# Fitting a helical minibinder to a cyanobacterial stress protein

How can a small protein cover scattered nonpolar patches while satisfying the polar groups between them? This site on a stress protein from Cyanobacteriota poses that problem, with leucines lying among charged side chains and exposed loop backbone. The binder, 67 residues long, meets it with two helices. All structures and effects on binding described here are computed, not measured.

Target: MGIQLTTGQRFSLKKQAPGLNALLCGLGWELAPRKGLKKLFKPDFDLDISVLCLNEEGKLQKNTDVVYYGNLTHPSGAISHLGDNLTGEHTTPNATEKHEEEEDDEEITDKEQILVTLPQVPKRVKKLVIVANIYEPSARRQNLGQVENAYVRLVDLEHEVEIARYNLSSDHYCSIETGIILAEIYRQPDNEGQWQVEVVAKGINVGSLQELAEQYS

Starting binder: QSLLELHQEFVKVKNEIIALMRKMAALKAAGEEPSEEDDERLRELIARRRELKKEIDARGAEIWRRQ

Predicted complex (target, then binder):
């Protein structure tokens, strides 16, 4: 099965981000009315958002350099997953029944968030990779081509400006992709105190976040 | 009260909860019980975290509507 987006699928928009200090990575649903659908239908997909912290060689140097539902806080304190489960066990992005009972979900809200405080990122970390992926896609027979009404986004939190948003609707992916690399945030080569954001929007096919992390080990 | 300030406080509270839970787990592993002060502090932090989560969601929804 050829991935229709393999060639030319990389969507790249580079921005120097002078003064970017606080980056919010969000994963959620678009709940605005679409195509006249009357009731909210939550997709049966289980999506997670993660940050991989890479060194100068583009590698994960420590197991704790992957921030996700199972490792909520990077040891530096610079990267924090704001998930509800403090025990590290996996939970569905919208697992609370309160979300369902609050019903009128025409408001768009992130279900999972990761806060990155860029000045606190250790100097050995040169690049951050923002990833969203399906939990256990093989066991659930799921891929990004089946995802509806979900998005992943980057926000300049200090200035309350959305830098990038990628809707995970099926228009951009074939039936085998199970995750997306949204963006890479890396230190500027000639001023490592400053960061640059590259919006990538590249589909990936991994069975787990661990499989993806192994590609950077 | 900015969205950034809310998120920063949320992270601070989360880190305090994690640190306290680790302390209490270490005491239990040593055959001891956490103090009543630790228990009360944990309950306060959990309540504060819940409160902040609601504020974050409400503030975020406002920003989203205006974009």
């Amino acid at each position: 099965m050829g991935i229709q987006l393999t060639t030319g699928q990389r969507f790249s928009l580079k921005k120097q981000a002078p003064g970017l200090n606080a980056l919010l990575c969000g994963l959620g649903w678009e709940l605005a009315p679409r195509k006249g659908l009357k009731k909210l239908f939550k997709p049966d997909f289980d999506l997670d958002i993660s940050v991989l912290c890479l060194n100068e060689e583009g590698k994960l140097q420590k197991n704790t350099d992957v921030v996700y539902y199972g490792n909520l806080t990077h040891p530096s304190g610079a990267i924090s997953h704001l998930g509800d489960n403090l025990t590290g066990e996996h939970t569905t992005p919208n697992a609370t029944e309160k979300h369902e009972e609050e019903e009128d979900d025409e408001e768009i809200t992130d279900k999972e968030q990761i806060l990155v405080t860029l000045p606190q990122v250790p100097k050995r970390v040169k690049k951050l990779v923002i990833v969203a992926n399906i939990y256990e896609p093989s066991a659930r027979r799921q891929n990004l081509g089946q995802v509806e009404n979900a998005y992943v986004r980057l926000v300049d939190l200090e200035h309350e400006v959305e830098i990038a948003r990628y809707n995970l609707s099926s228009d951009h992916y074939c039936s085998i992709e199970t995750g997306i690399i949204l963006a890479e945030i890396y230190r500027q080569p000639d001023n490592e105190g400053q960061w640059q954001v590259e919006v990538v929007a590249k589909g990936i096919n991994v069975g787990s976040l661990q499989e993806l992390a192994e590609q950077y080990s | 009260q900015s969205l950034l300030e809310l998120h920063q406080e949320f992270v601070k509270v989360k880190n305090e909860i994690i640190a306290l839970m680790r302390k209490m787990a270490a005491l239990k592993a040593a055959g001891e019980e956490p103090s009543e002060e630790d228990d009360e502090r944990l309950r306060e932090l959990i309540a504060r975290r819940r409160e902040l989560k609601k504020e974050i969601d409400a503030r975020g929804a406002e920003i989203w509507r205006r974009q």

Each variant mutates the best design so far and is compared with it.

## 1. Leu3Asn/Lys53Gln/Arg59Gln

This variant is predicted to bind far more weakly. Leu3, on the first helix, packs against target Leu157, and Arg59, on the second, forms a salt bridge with target Glu160; Lys53 has no steady partner. The variant cannot be placed reliably, but neutral amides would supply neither the nonpolar surface nor the charge.

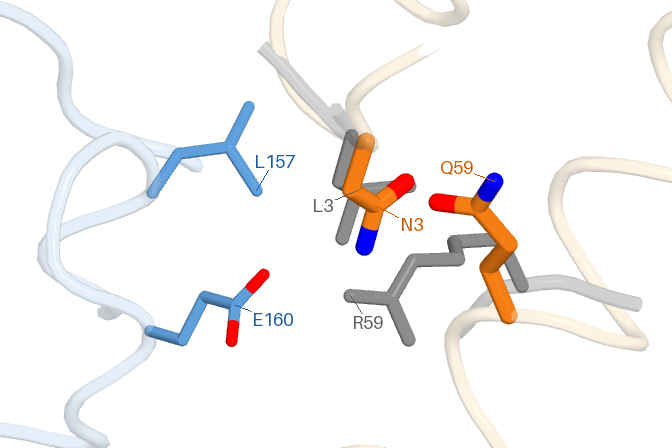
Leu3Asn and Arg59Gln near target Leu157 and Glu160, with old side chains in gray, new ones in orange and target residues in blue. Throughout, dashed lines are the polar contacts of just the one model drawn; the text counts only contacts that most of the models share.

## 2. Leu3His/Ile17Leu/Met21Tyr/Arg49Gln

Predicted affinity falls sharply. In the starting design, Ile17 and Met21 rest on target Leu86, while Arg49 binds target Asp84 and the Gly83 backbone. With Leu3 also changed and no dependable model, the cause cannot be singled out.

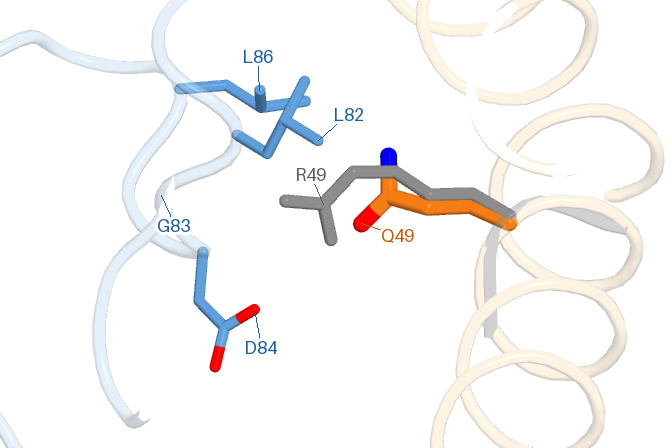
Arg49Gln, overlaid on the earlier pose, beside target Gly83, Asp84 and Leu86.

## 3. Leu4Met/Ile56Val/Ala61Glu

The combination is predicted to be strongly deleterious. Leu4 lies against target Ala22, Leu157 and Glu158, whereas Ile56 and Ala61 only graze the target. Glu61 could be repelled by target Glu107, though the variant's placement is too uncertain to tell.

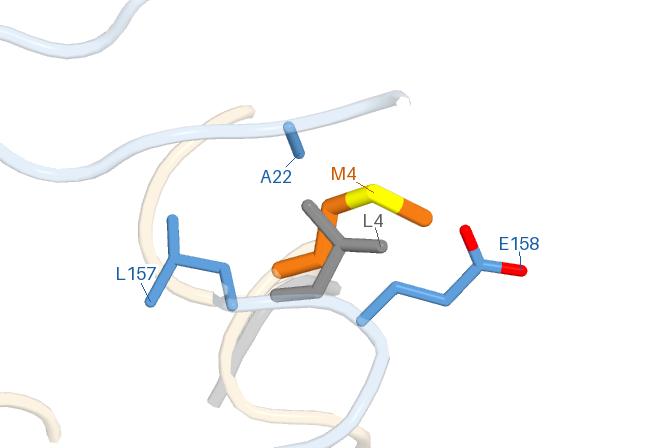
Leu4Met beside target Ala22, Leu157 and Glu158.

## 4. Arg49Phe/Arg59Leu/Trp64Phe

These mutations are predicted to destabilize the complex severely. They remove the salt bridges to target Asp84 and Glu160 and shrink the ring resting on target Arg153. No clear binding mode emerges, so the contributions remain entangled.

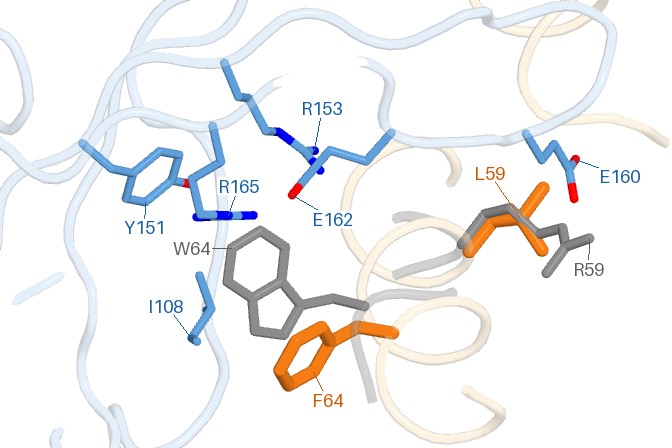
Trp64Phe and Arg59Leu, overlaid on the earlier pose, near target Arg153 and Glu160.

## 5. Ser2Val/Leu3Ile/Phe10Met

A much weaker binder is expected. Ser2 only brushes target Glu160, but Leu3 and Phe10 cover target Leu157 and Leu82. The replacements are nonpolar too, so shape may matter, although no trustworthy structure confirms this.

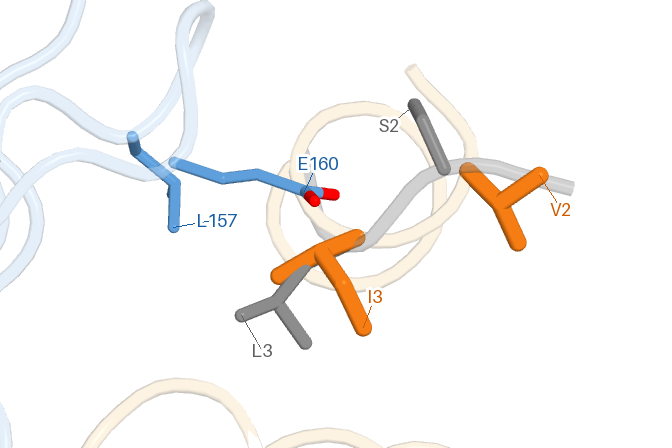
Leu3Ile and Ser2Val, overlaid on the earlier pose, near target Leu157 and Glu160.

## 6. Phe10Trp/Val11Ile/Ile18Leu/Lys53Leu

The prediction is for much weaker binding. Phe10 and Val11 sit against target Leu82 and Ser80, while Ile18 and Lys53 lack steady contacts. Enlarging two adjacent interface residues may crowd the surface, but the variant's position is unresolved.

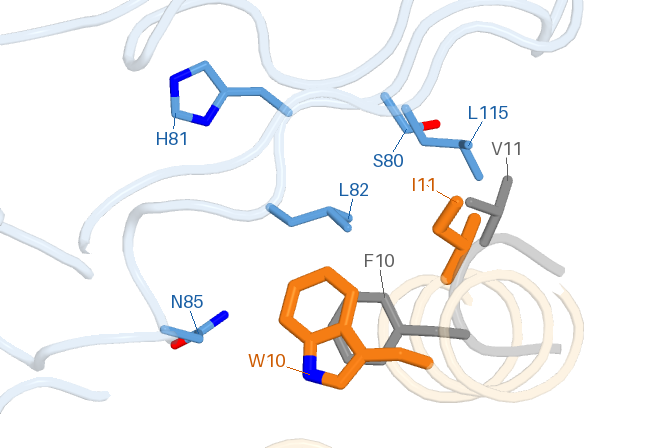
Val11Ile and Phe10Trp near target Ser80 and Leu82.

## 7. Arg59Leu

On its own, this mutation is predicted to be strongly deleterious. Leucine cannot replace arginine's charge or hydrogen bonds at target Glu160, and the binder loses its well-defined placement. The salt bridge therefore seems to be an anchor, and its loss could account for variants 1 and 4.

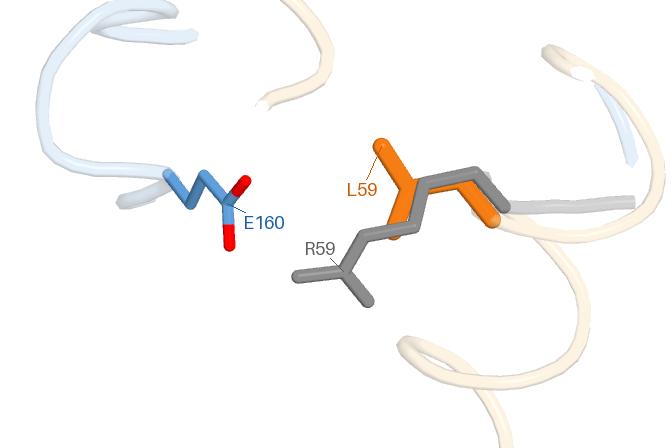
Arg59Leu, overlaid on the earlier pose, facing target Glu160.

## 8. Asn15Ala/Arg59Val/Ala61Pro/Arg65Gln

Predicted affinity drops steeply. The mutations remove Asn15's hydrogen-bonding amide near target Thr73 and the charges paired with target Glu160 and Glu107. Proline may also distort the second helix. No reliable complex is obtained, and losing Arg59 could suffice to explain that.

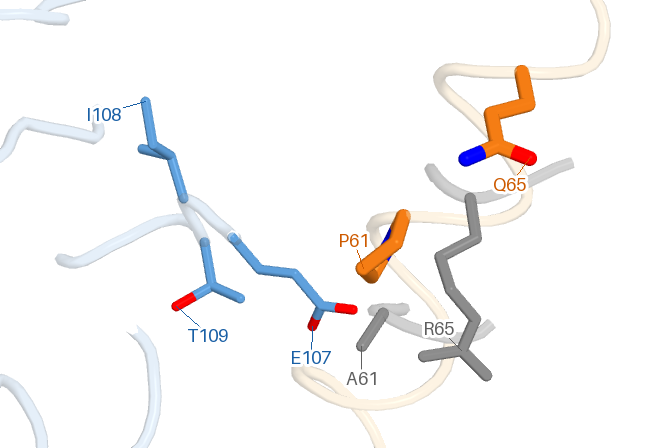
Ala61Pro and Arg65Gln near target Glu107, Ile108 and Thr109.

## 9. Met21Gln/Arg49Gln/Trp64Phe

This variant is expected to be a stronger binder and becomes the best design so far. Where Trp64 lay on target Arg153, Phe64 packs against target Val155, Glu160, Val161 and Glu162. Neither glutamine keeps a steady contact, so the Asp84 salt bridge is dispensable here. The smaller ring may seat better, but its effect is not isolated.

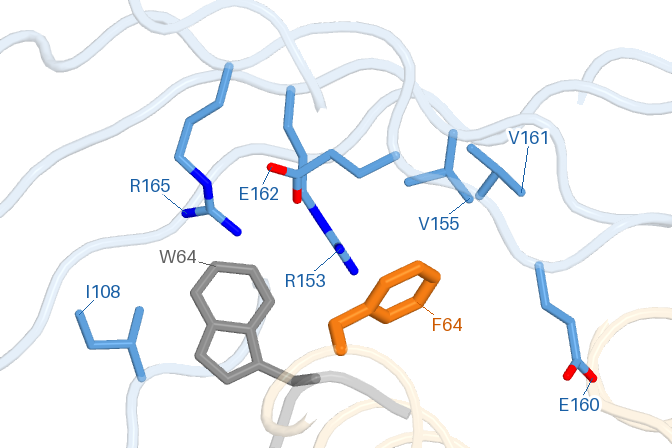
Trp64Phe among target Arg153, Val155, Glu160, Val161 and Glu162.

## 10. Val11His

The substitution is predicted to destabilize the complex greatly. Valine touches target Ser80 and Leu82; histidine gains a hydrogen bond to Ser80 but leaves Leu82. Binder Lys14 also loses Leu82, and binder Lys53 its bond to the target Asp110 backbone. The larger, polar ring apparently disrupts more than one hydrogen bond can repay.

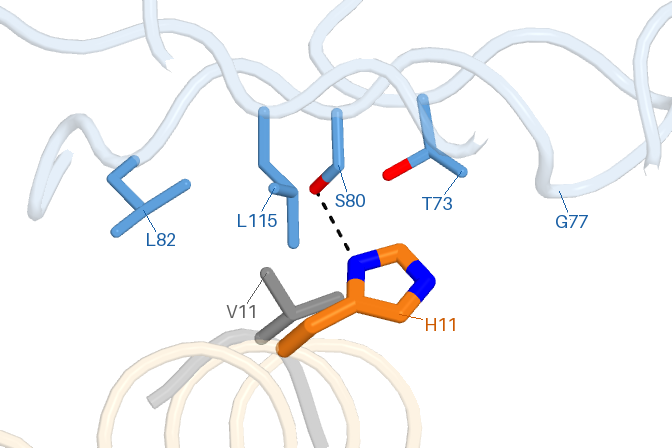
Val11His beside target Ser80 and Leu82.

## 11. Leu3Ala/Leu4His/Lys14Ala/Gln67Leu

Binding is predicted to be far weaker. Both leucines cover target Leu157, while Lys14 and Gln67 hydrogen-bond to the target backbone at His81 and Glu160. Stripping several contacts at once plausibly explains why no convincing arrangement is found.

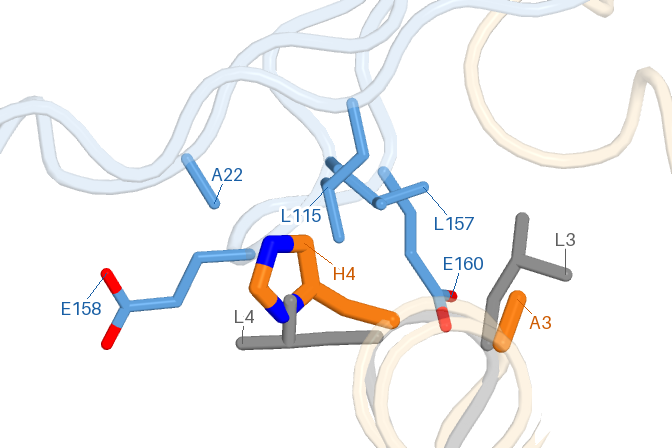
Leu4His and Leu3Ala, overlaid on the earlier pose, near target Ala22, Leu157 and Glu158.

## 12. Gln8Ile/Arg59Ala/Phe64Asn/Gln67Leu

A large fall in predicted affinity follows. Gln8 scarcely reaches target Leu115, but Arg59, Phe64 and Gln67 all engage target Glu160. The new contacts are uncertain, and the missing arginine prevents any separate judgment of the other mutations.

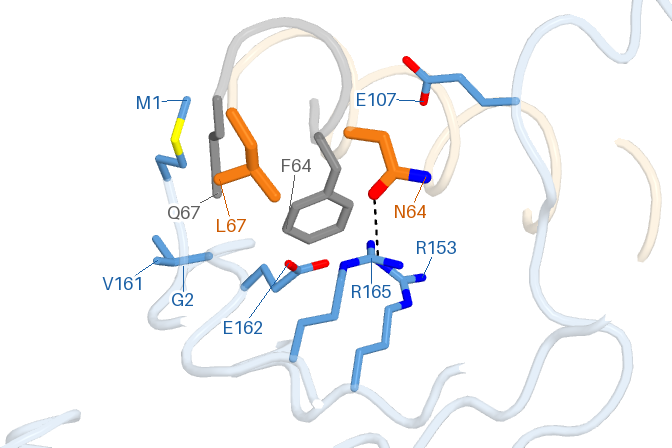
Phe64Asn and Gln67Leu near target Arg153, Val161 and Glu162.

## 13. Lys14Gln

This mutation is predicted to be beneficial and is carried forward. Lysine hydrogen-bonds to the target His81 backbone and packs on Leu82. Glutamine keeps a bond to His81, adds one to the Gly83 backbone and packs on target Leu72. An amide can both donate and accept hydrogen bonds, which probably suits this exposed loop.

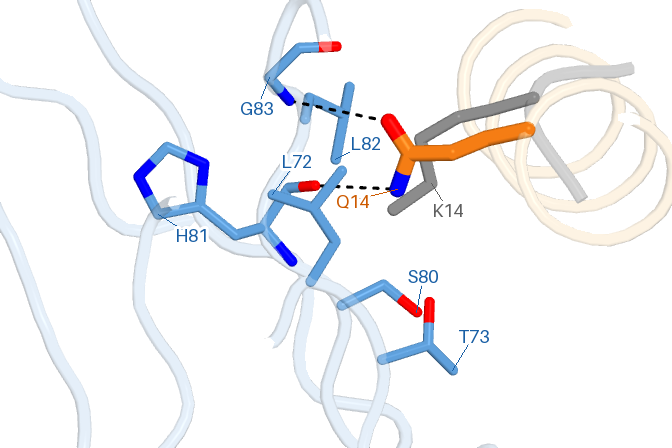
Lys14Gln beside target Leu72, His81, Leu82 and Gly83.

## 14. Gln14Asn/Asp39Tyr/Gln49Phe/Ile56Val

The variant is expected to be a far weaker binder. Asp39, Gln49 and Ile56 make little or no target contact, which casts suspicion on position 14. Asparagine, one methylene shorter, may not reach the target's His81 and Gly83 backbone, though no dependable model shows this.

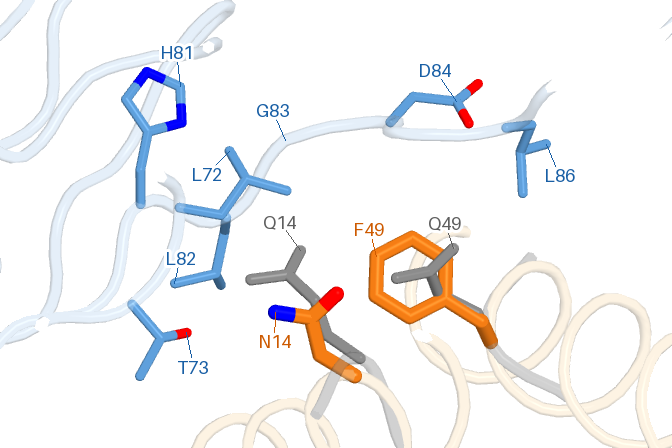
Gln14Asn and Gln49Phe, overlaid on the earlier pose, near target His81, Gly83 and Leu86.

## 15. His7Ile/Phe10Gln/Gln49Phe/Phe64Tyr

Predicted affinity falls. Ile7 gives up histidine's contacts with target Gln113 and Leu82 but gains Leu115, and Phe49 packs on target Leu82, Gly83 and Leu86. Gln10 still touches Leu82, now with a polar side chain, while Tyr64 shifts from target Val155 and Glu160 toward Ile108 and Arg165. The contacts do not reveal which change is costly.

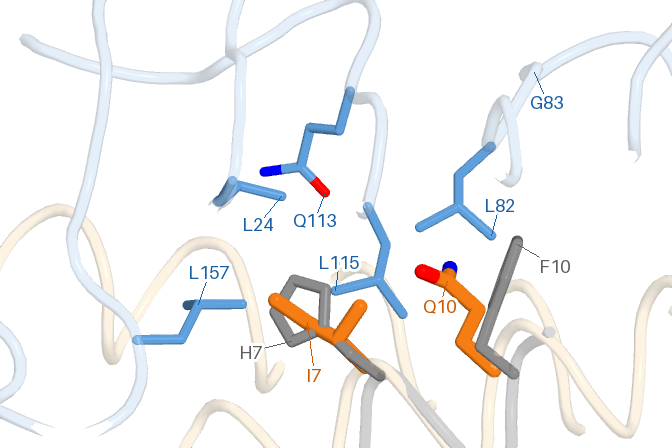
His7Ile and Phe10Gln near target Leu24, Leu82, Gln113 and Leu115.

## 16. Phe10Leu/Val11Ala/Gln14Arg/Gln21Glu

This variant is predicted to bind more weakly. Leu10 keeps target Leu82, but Ala11 hardly reaches it or Ser80. Arg14 binds the target His81 and Leu82 backbone, giving up Gly83 and Leu72, and Glu21 has no steady partner. Looser packing around Leu82 and the altered hydrogen bonds may both contribute.

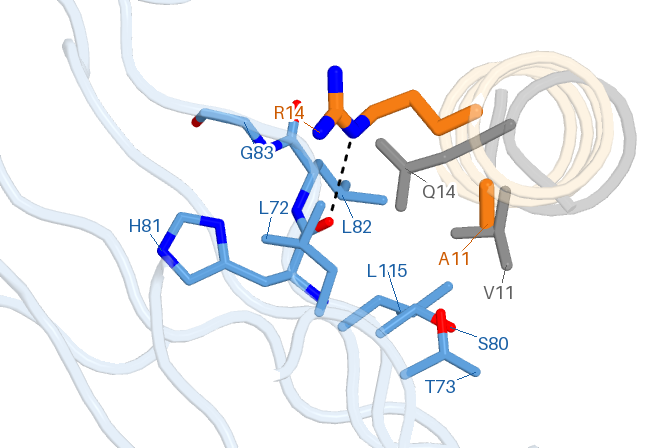
Gln14Arg and Val11Ala near target Leu72, Ser80, His81, Leu82 and Gly83.

## 17. Leu4Phe/Phe10Leu/Asn15Met/Arg65Ala

The set is predicted to destabilize the complex. Phe4 and Leu10 retain their predecessors' partners, but Met15 loses the hydrogen bond to target Thr73 and Ala65 the salt bridge to target Glu107. Binder Gln14 also releases target Gly83. These polar losses offer a likely explanation.

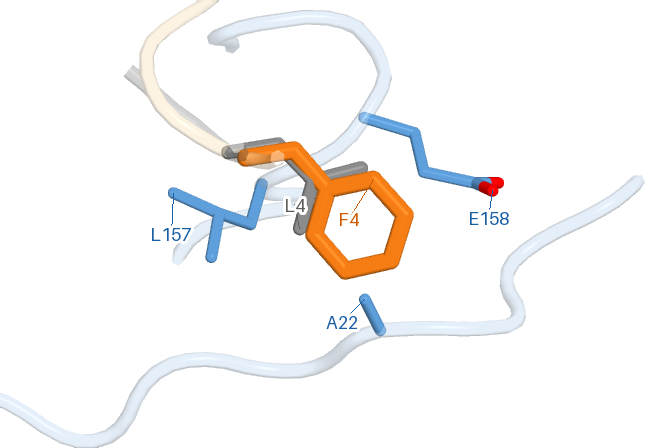
Leu4Phe beside target Ala22, Leu157 and Glu158.

## 18. Gln1Met/His7Ile/Ile46Leu/Gln49Phe

The variant is predicted to bind more tightly and is kept. Ile7 holds target Leu24, Leu82 and Leu157 and adds Leu115, while binder Lys53 takes over hydrogen bonding to target Gln113. Phe49 packs on target Asp84 and Leu86 as residue 46 leaves Leu86; Met1 makes no steady contact.

Fuller coverage of the leucines probably helps. Since variant 15 also carries Ile7 and Phe49, its predicted loss may stem from Gln10 or Tyr64.

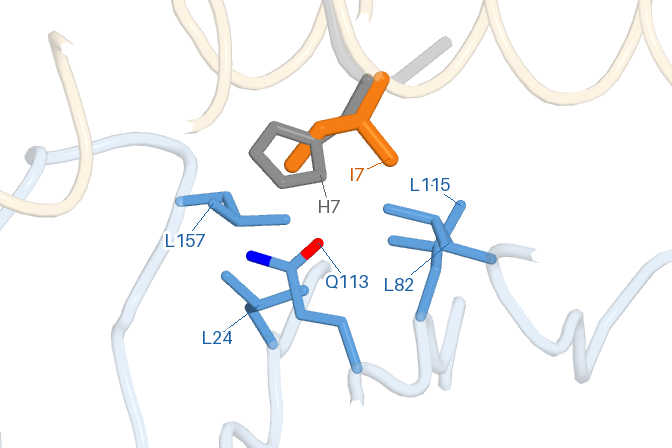
His7Ile among target Leu24, Leu82, Gln113, Leu115 and Leu157.

## What the target asks of a binder

Variant 18 is the best design overall and is predicted to bind far more tightly than the start. It carries Gln1Met/His7Ile/Lys14Gln/Met21Gln/Ile46Leu/Arg49Phe/Trp64Phe.

Final binder: MSLLELIQEFVKVQNEIIALQRKMAALKAAGEEPSEEDDERLRELLARFRELKKEIDARGAEIFRRQ

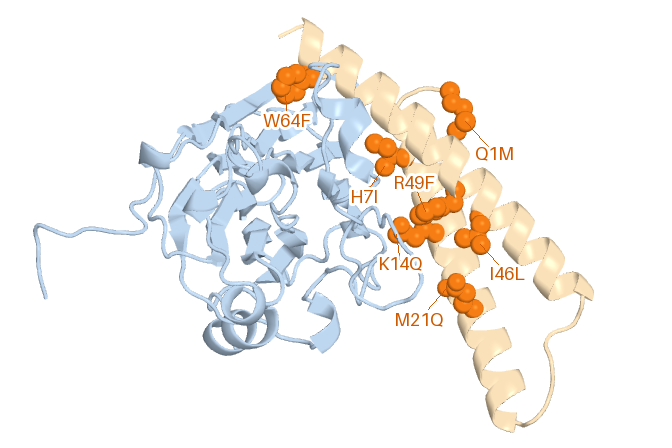
The final complex, with the target in pale blue, the binder in pale orange and side chains that differ from the start as orange spheres.

The clearest preferences come from single mutations. The predictions favor arginine at binder position 59 opposite target Glu160, glutamine at 14 against the target's His81 and Gly83 backbone, and compact valine over histidine at 11.

Combined mutations give less certain support for the rest. They favor a nonpolar face of Leu3, Leu4, Ile7 and Phe10 over the target's leucines, with Phe49 on target Leu86. Phenylalanine also suits position 64, although its partners vary between models and finally include target Ile108, Tyr151, Arg153 and Arg165. Asn15 and Arg65 appear worth keeping for target Thr73 and Glu107.

The changes to avoid, on these predictions, are removing the charge at 59, placing a bulky polar ring at 11 and, more tentatively, shortening Gln14 or making the nonpolar face smaller or more polar.